The target is a MADF domain-containing protein from Macrosiphini.

Target sequence: MEWSQDKTLQLIESYRLHPVLWNCQLSEYKLREKRHDAWNEIANSLNVEKDEVERKIKNLTSHFARESKRVREEKIANTKSGSGASTYEGKWFAFKSMEFLLDRNKPRTTVNTEHPPNFFVPLWENY

Starting binder: SEEDADADNDILEYEIVIIAIEIALADPGIDGRYRRYLEAQLRYNKRIRAIRRARSAIRKALNNQ

Every structure and outcome here is a prediction, and none rests on measured binding.

## Glu22 to Lys

Glu22, on the binder's first helix, lies against the target's Arg72 and forms a salt bridge with it. Does a Lys mutant bind more tightly or more loosely than the incumbent, our starting design?

Result: Far more loosely, by prediction. No reliable binding pose emerges, probably because reversing the charge turns attraction to Arg72 into repulsion. Glu22 stays.

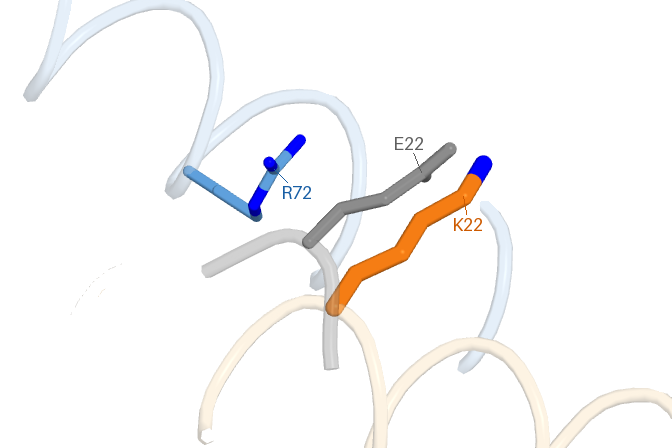
Glu22 to Lys, with the old side chain in gray, the new one in orange and the target's Arg72 in blue. In every panel, a dashed line is a polar contact in that particular model; the text follows the consensus of the predictions, so the two can differ.

## Pro28 to Gly

Pro28 sits in the binder's loop and rests on the target's Thr79. Is a substitution to Gly worth making?

Result: Not for binding; little change is expected. Gly28 makes no lasting contact and the pose shifts, which suggests that the proline's touch on Thr79 contributes little. The incumbent stands.

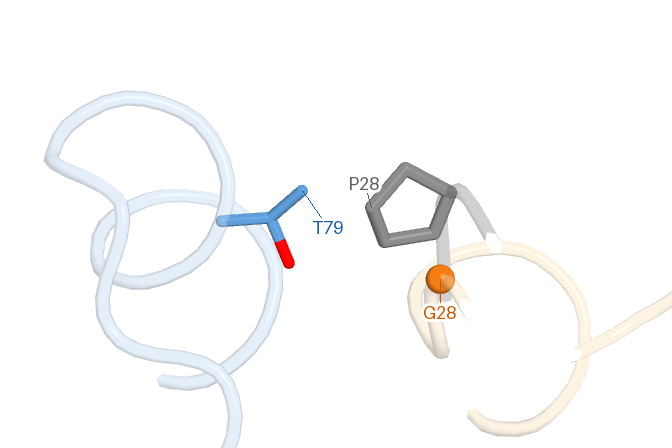
Pro28 to Gly, beside the target's Thr79.

## Ile16 to Met

Ile16, on the binder's first helix, nestles against the target's Phe64, Ala65 and Leu101. Should we worry that Met might wreck binding?

Result: Yes, binding is predicted to worsen sharply, and the mutant cannot be placed on the target with confidence. Met is also hydrophobic, but its long, flexible chain may fit this patch less well than compact, branched Ile. We keep Ile16.

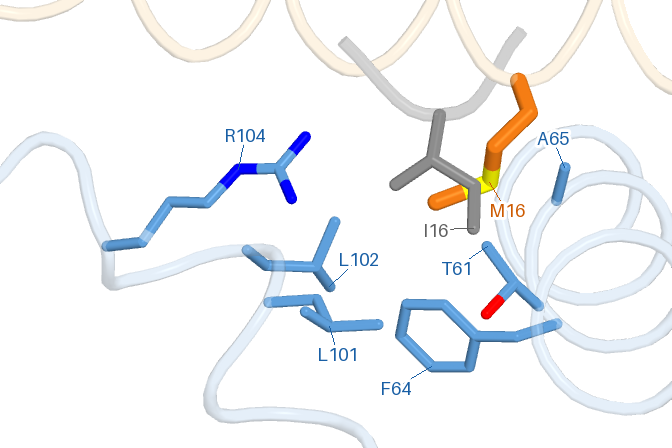
Ile16 to Met, with target residues including Phe64, Ala65 and Leu101.

## Leu12 to Met

One helical turn earlier, the binder's Leu12 lies across the target's Thr61 and Ser62. Does Met here tighten or loosen binding?

Result: Neither; the mutant is predicted to bind about as well. The pose moves, yet Met12 covers the same residues, so a flexible chain of similar size seems acceptable on this surface. Leu12 is retained.

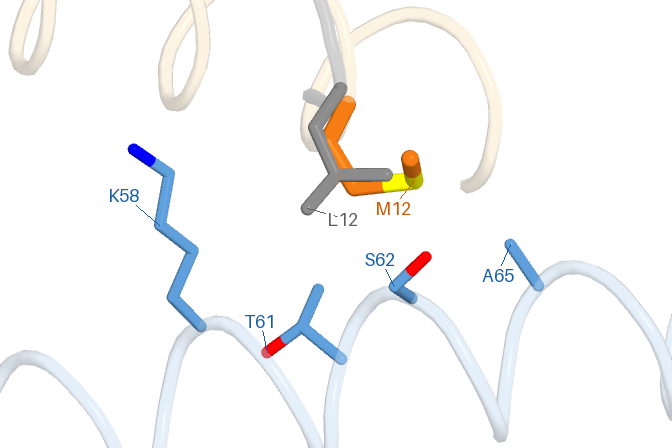
Leu12 to Met, near the target's Lys58, Thr61, Ser62 and Ala65.

## Ile16 to Leu

Return to the binder's Ile16 and its contacts with the target's Phe64, Ala65 and Leu101. Leu has the same atoms, branched one carbon farther from the backbone. Is the swap worthwhile?

Result: Probably not; predicted binding falls steeply, leaving no dependable pose. Since Met also fares badly, hydrophobicity alone appears insufficient, and the shape of Ile probably matters. The incumbent holds.

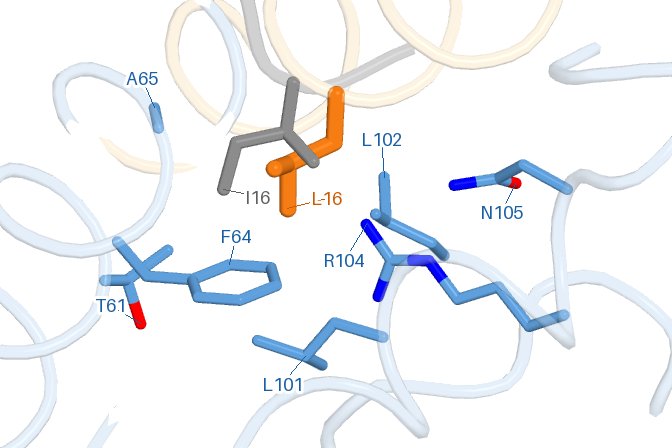
Ile16 to Leu, among target residues including Phe64, Ala65, Leu101 and Leu102.

## Ile23 to Thr

Farther along the binder's first helix, Ile23 presses against the target's Val71 and Arg72. Is there reason to fear a substitution to Thr?

Result: Yes, a large loss of binding is expected, with no convincing pose. Thr is shorter and carries a hydroxyl, so it probably offers too little nonpolar surface to Val71 and the hydrocarbon stem of Arg72. Ile23 stays.

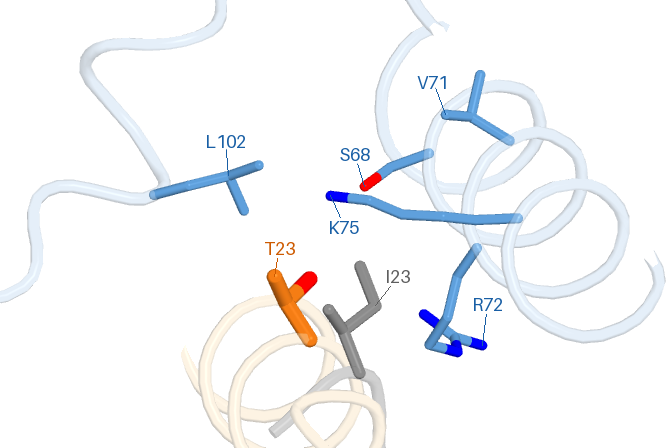
Ile23 to Thr, with target residues including Val71, Arg72 and Lys75.

## Ile23 to Val

Val keeps the branching and nonpolar character of the binder's Ile23, with one carbon fewer. Facing the target's Val71 and Arg72, does it give a tighter or a looser complex?

Result: A much looser one is predicted, and again the pose is uncertain. Both Val and Thr lack the terminal carbon of Ile, so lost reach is a likelier shared cause than polarity. The incumbent is unchanged.

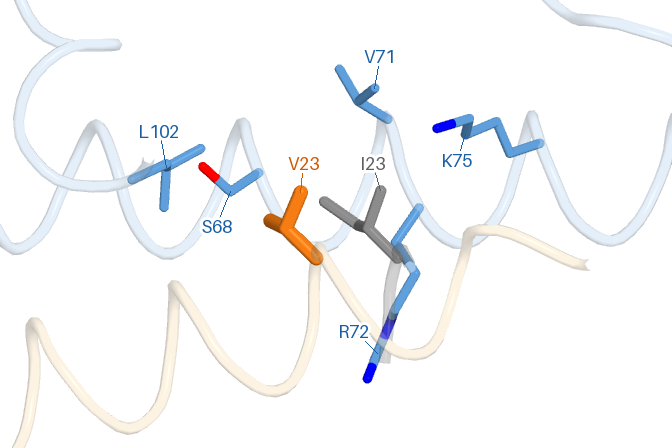
Ile23 to Val, with target residues including Ser68, Val71 and Arg72.

## Ile21 to Phe

Ile21, also on the binder's first helix, only grazes the target's Asn105. Is Phe worth a try?

Result: Probably, yes. A gain in binding is predicted. Phe21 settles against Asn105 and the pose shifts. The binder's Asp10 and Glu13 gain hydrogen bonds to the target's Tyr29 and Tyr15, respectively, while the binder's Tyr37 meets the target's Pro107. The larger ring may help both by filling a gap and by reseating the binder. This mutant becomes the incumbent.

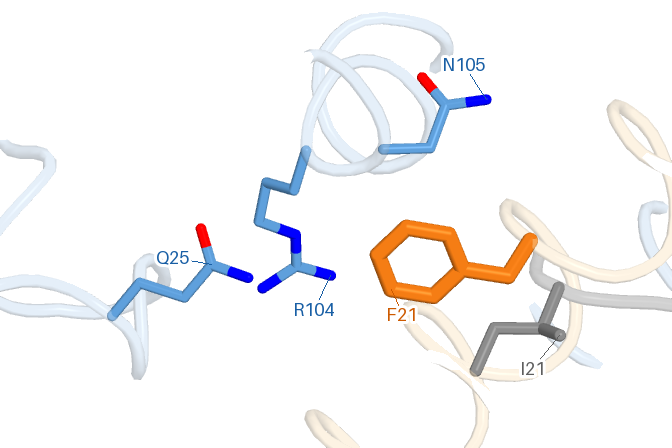
Ile21 to Phe, near the target's Gln25, Arg104 and Asn105.

## Tyr34 to Phe

On the binder's second helix, Tyr34 leans on Pro107 in a target loop. Should we be nervous about Phe, which removes the hydroxyl?

Result: No, predicted binding is essentially unaffected. Phe34 still meets Pro107, and the hydroxyl appears dispensable. Without a gain, Tyr34 stays.

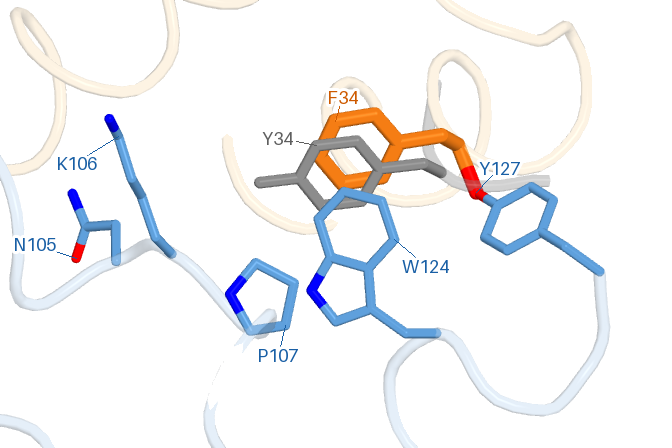
Tyr34 to Phe, with target residues including Pro107 and Trp124.

## Leu12 to Tyr

The binder's Leu12 still covers the target's Thr61 and Ser62. Does a Tyr mutant hold the target more or less firmly than the incumbent?

Result: Far less firmly, according to the prediction. Tyr12 keeps only Ser62, and the pose shifts. The binder also loses the salt bridge from Glu13 to the target's Arg104 and the contact from Tyr37 to the target's Pro107. Given that Met is tolerated, the bulky, rigid ring probably pushes the helix out of place. We keep Leu12.

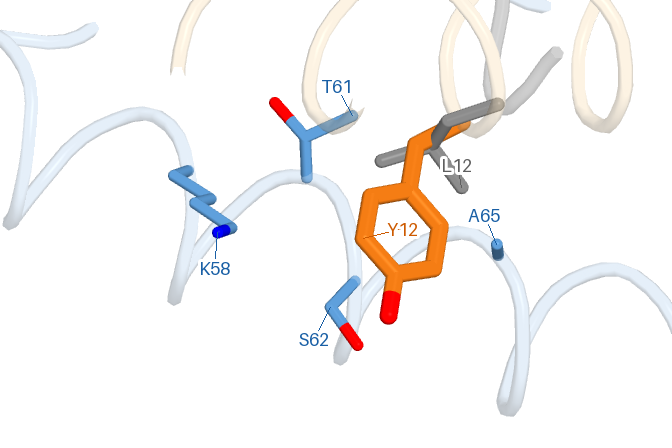
Leu12 to Tyr, near the target's Lys58, Thr61, Ser62 and Ala65.

## Tyr34 to Leu

Replacing the binder's Tyr34 with Leu removes the aromatic ring that lies on the target's Pro107. Is that worth doing?

Result: Not for binding, which is expected to stay about level. The pose shifts, Leu34 finds no steady partner, and the binder's Ile23 and Tyr37 lose touch with the target's Val71 and Pro107, respectively. The contacts do not explain why these losses cost so little. The incumbent remains.

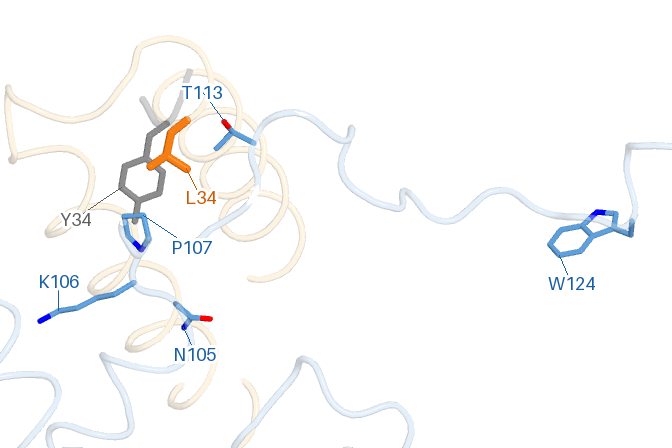
Tyr34 to Leu, with target residues including Pro107, Thr113 and Trp124.

## Tyr34 to Gln

Now the binder's Tyr34, resting on the target's Pro107, gives way to polar, flexible Gln. Might this ruin binding?

Result: No, it seems to leave predicted binding alone. In a shifted pose, Gln34 merely brushes the target's Arg108 and Thr109. Position 34 apparently needs neither a ring nor a hydrophobic side chain. Tyr34 is retained.

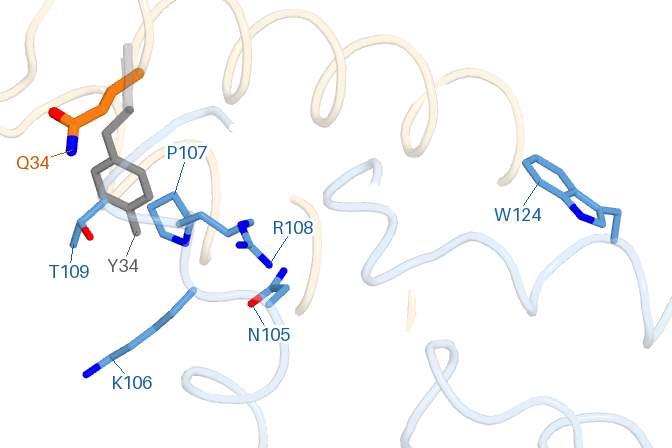
Tyr34 to Gln, with target residues including Pro107, Arg108 and Thr109.

## Asp10 to Met

Asp10, on the binder's first helix, forms a hydrogen bond with the target's Tyr29. Does Met in its place bind more tightly or more loosely?

Result: More tightly than the incumbent, as computed. Met10 lies against the target's Tyr29 and Arg35, and the pose shifts. The binder's Glu2 gains a salt bridge to the target's Lys50, and its Asp8 and Tyr14 settle against the target's Lys58 and Tyr29, respectively. A tyrosine ring and an arginine stem offer nonpolar surface, which plausibly suits Met better than a short, charged Asp. Met10 joins Phe21 in the new incumbent.

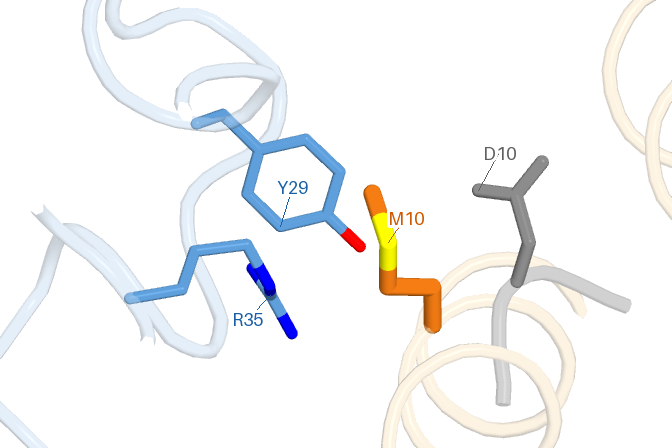
Asp10 to Met, beside the target's Tyr29 and Arg35.

## Ala24 to Ile

Ala24, late in the binder's first helix, has no persistent contact with the target. Does the larger Ile earn a place?

Result: No, binding is expected to be much the same. The pose shifts, but Ile24 also lacks a steady partner, so the added bulk presumably goes unused. Ala24 stays.

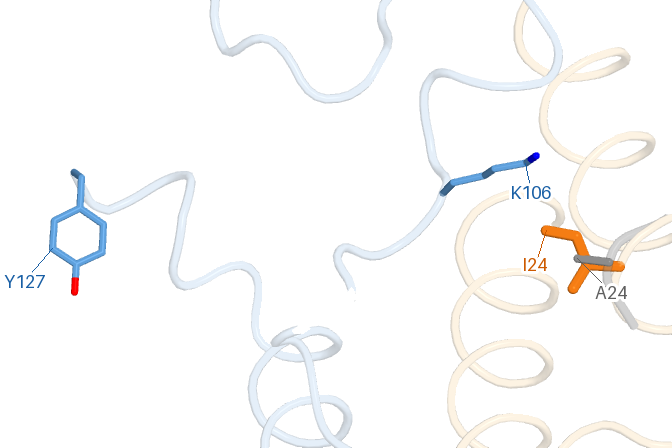
Ala24 to Ile, with the target's Lys106 and Tyr127.

## Tyr34 to Trp

Trp puts a larger ring system where the binder's Tyr34 meets the target's Pro107. Should that concern us?

Result: No, predicted binding hardly moves. Trp34 touches the target's Pro107, Thr113, Pro116 and Pro117 and forms a hydrogen bond to the backbone of Thr113. Meanwhile, the binder's Glu13 loses its backbone hydrogen bond with the target's Arg104, and the binder's Tyr37 leaves Pro107. Gains and losses may cancel, though the other mutants here suggest that this position simply matters little. The incumbent stands.

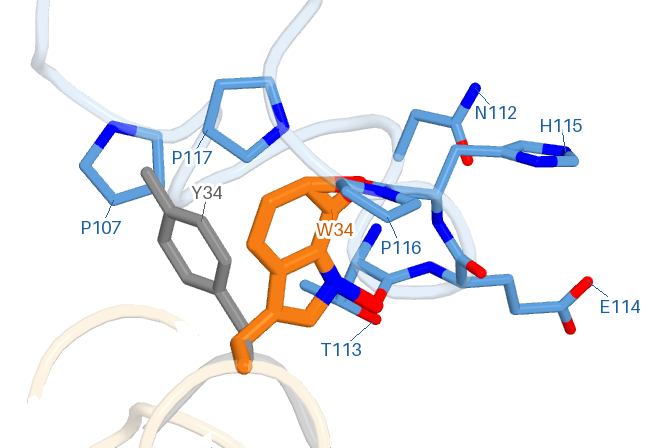
Tyr34 to Trp, with target residues including Pro107, Thr113, Pro116 and Pro117.

## Glu13 to Asn

Glu13, on the binder's first helix, hydrogen-bonds to the target's Tyr15, rests on its Trp22, and engages its Arg104 through a salt bridge and a backbone hydrogen bond. Does the shorter, neutral Asn strengthen or weaken binding?

Result: It strengthens predicted binding. Asn13 keeps those partners, trading the salt bridge for a hydrogen bond to Arg104. As the pose shifts, the binder's Ala5 and Asp6 pack against the target's Glu54 and Trp39, respectively, and the binder's Asn9 hydrogen-bonds to the target's Tyr15. Salt bridges from the binder's Glu2 and Asp8 to the target's Lys50 and Lys58 disappear. A small amide may be easier to bury beside Trp22 than a charged group. This mutant becomes the incumbent.

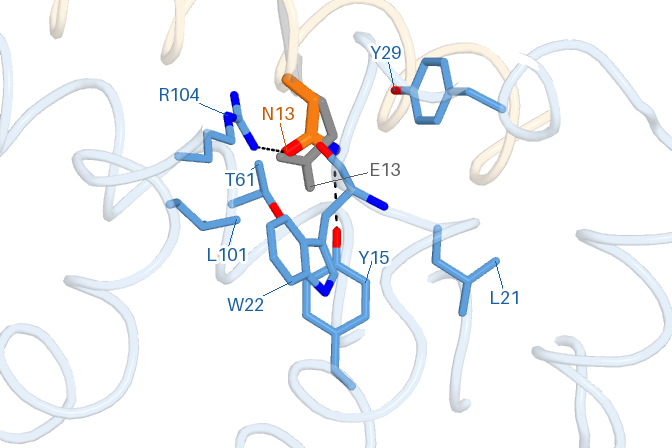
Glu13 to Asn, with target residues including Tyr15, Trp22 and Arg104.

## What the target wants

The best design overall carries Asp10 to Met, Glu13 to Asn and Ile21 to Phe, and is predicted to bind far better than the starting binder.

Final binder: SEEDADADNMILNYEIVIIAFEIALADPGIDGRYRRYLEAQLRYNKRIRAIRRARSAIRKALNNQ

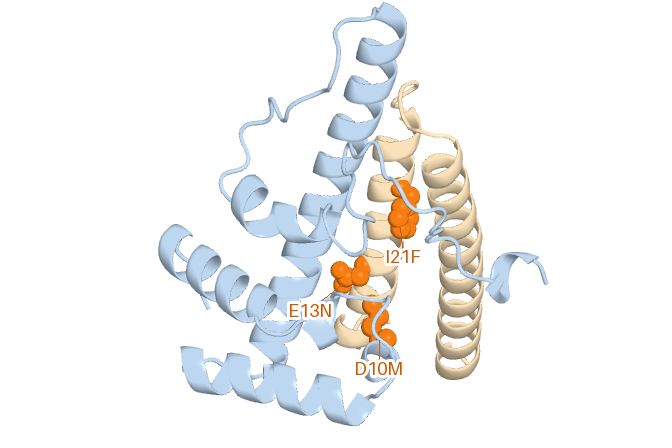
The final complex, with the target in pale blue, the binder in pale orange and the side chains that differ from the start as orange spheres.

The predictions favor an interface carried mainly by the binder's first helix. They call for Ile16 against the target's Phe64, Ala65, Leu101 and Leu102, with Ile23 and acidic Glu22 against the target's Arg72. Binder position 12 accepts Leu or Met.

They also favor nonpolar Met10 beside the target's Tyr29 and Arg35, and neutral, hydrogen-bonding Asn13 among the target's Tyr15, Trp22 and Arg104. Phe is preferred to Ile at binder position 21, although its contact with the target's Asn105 is not evident in the final complex, so its benefit may be indirect. The substitutions tried at binder positions 24, 28 and 34 make little predicted difference, even when they add contacts.

The predictions argue against a positive charge at binder position 22, a shorter side chain at 23, a bulky ring at 12, and even seemingly conservative replacements of Ile16.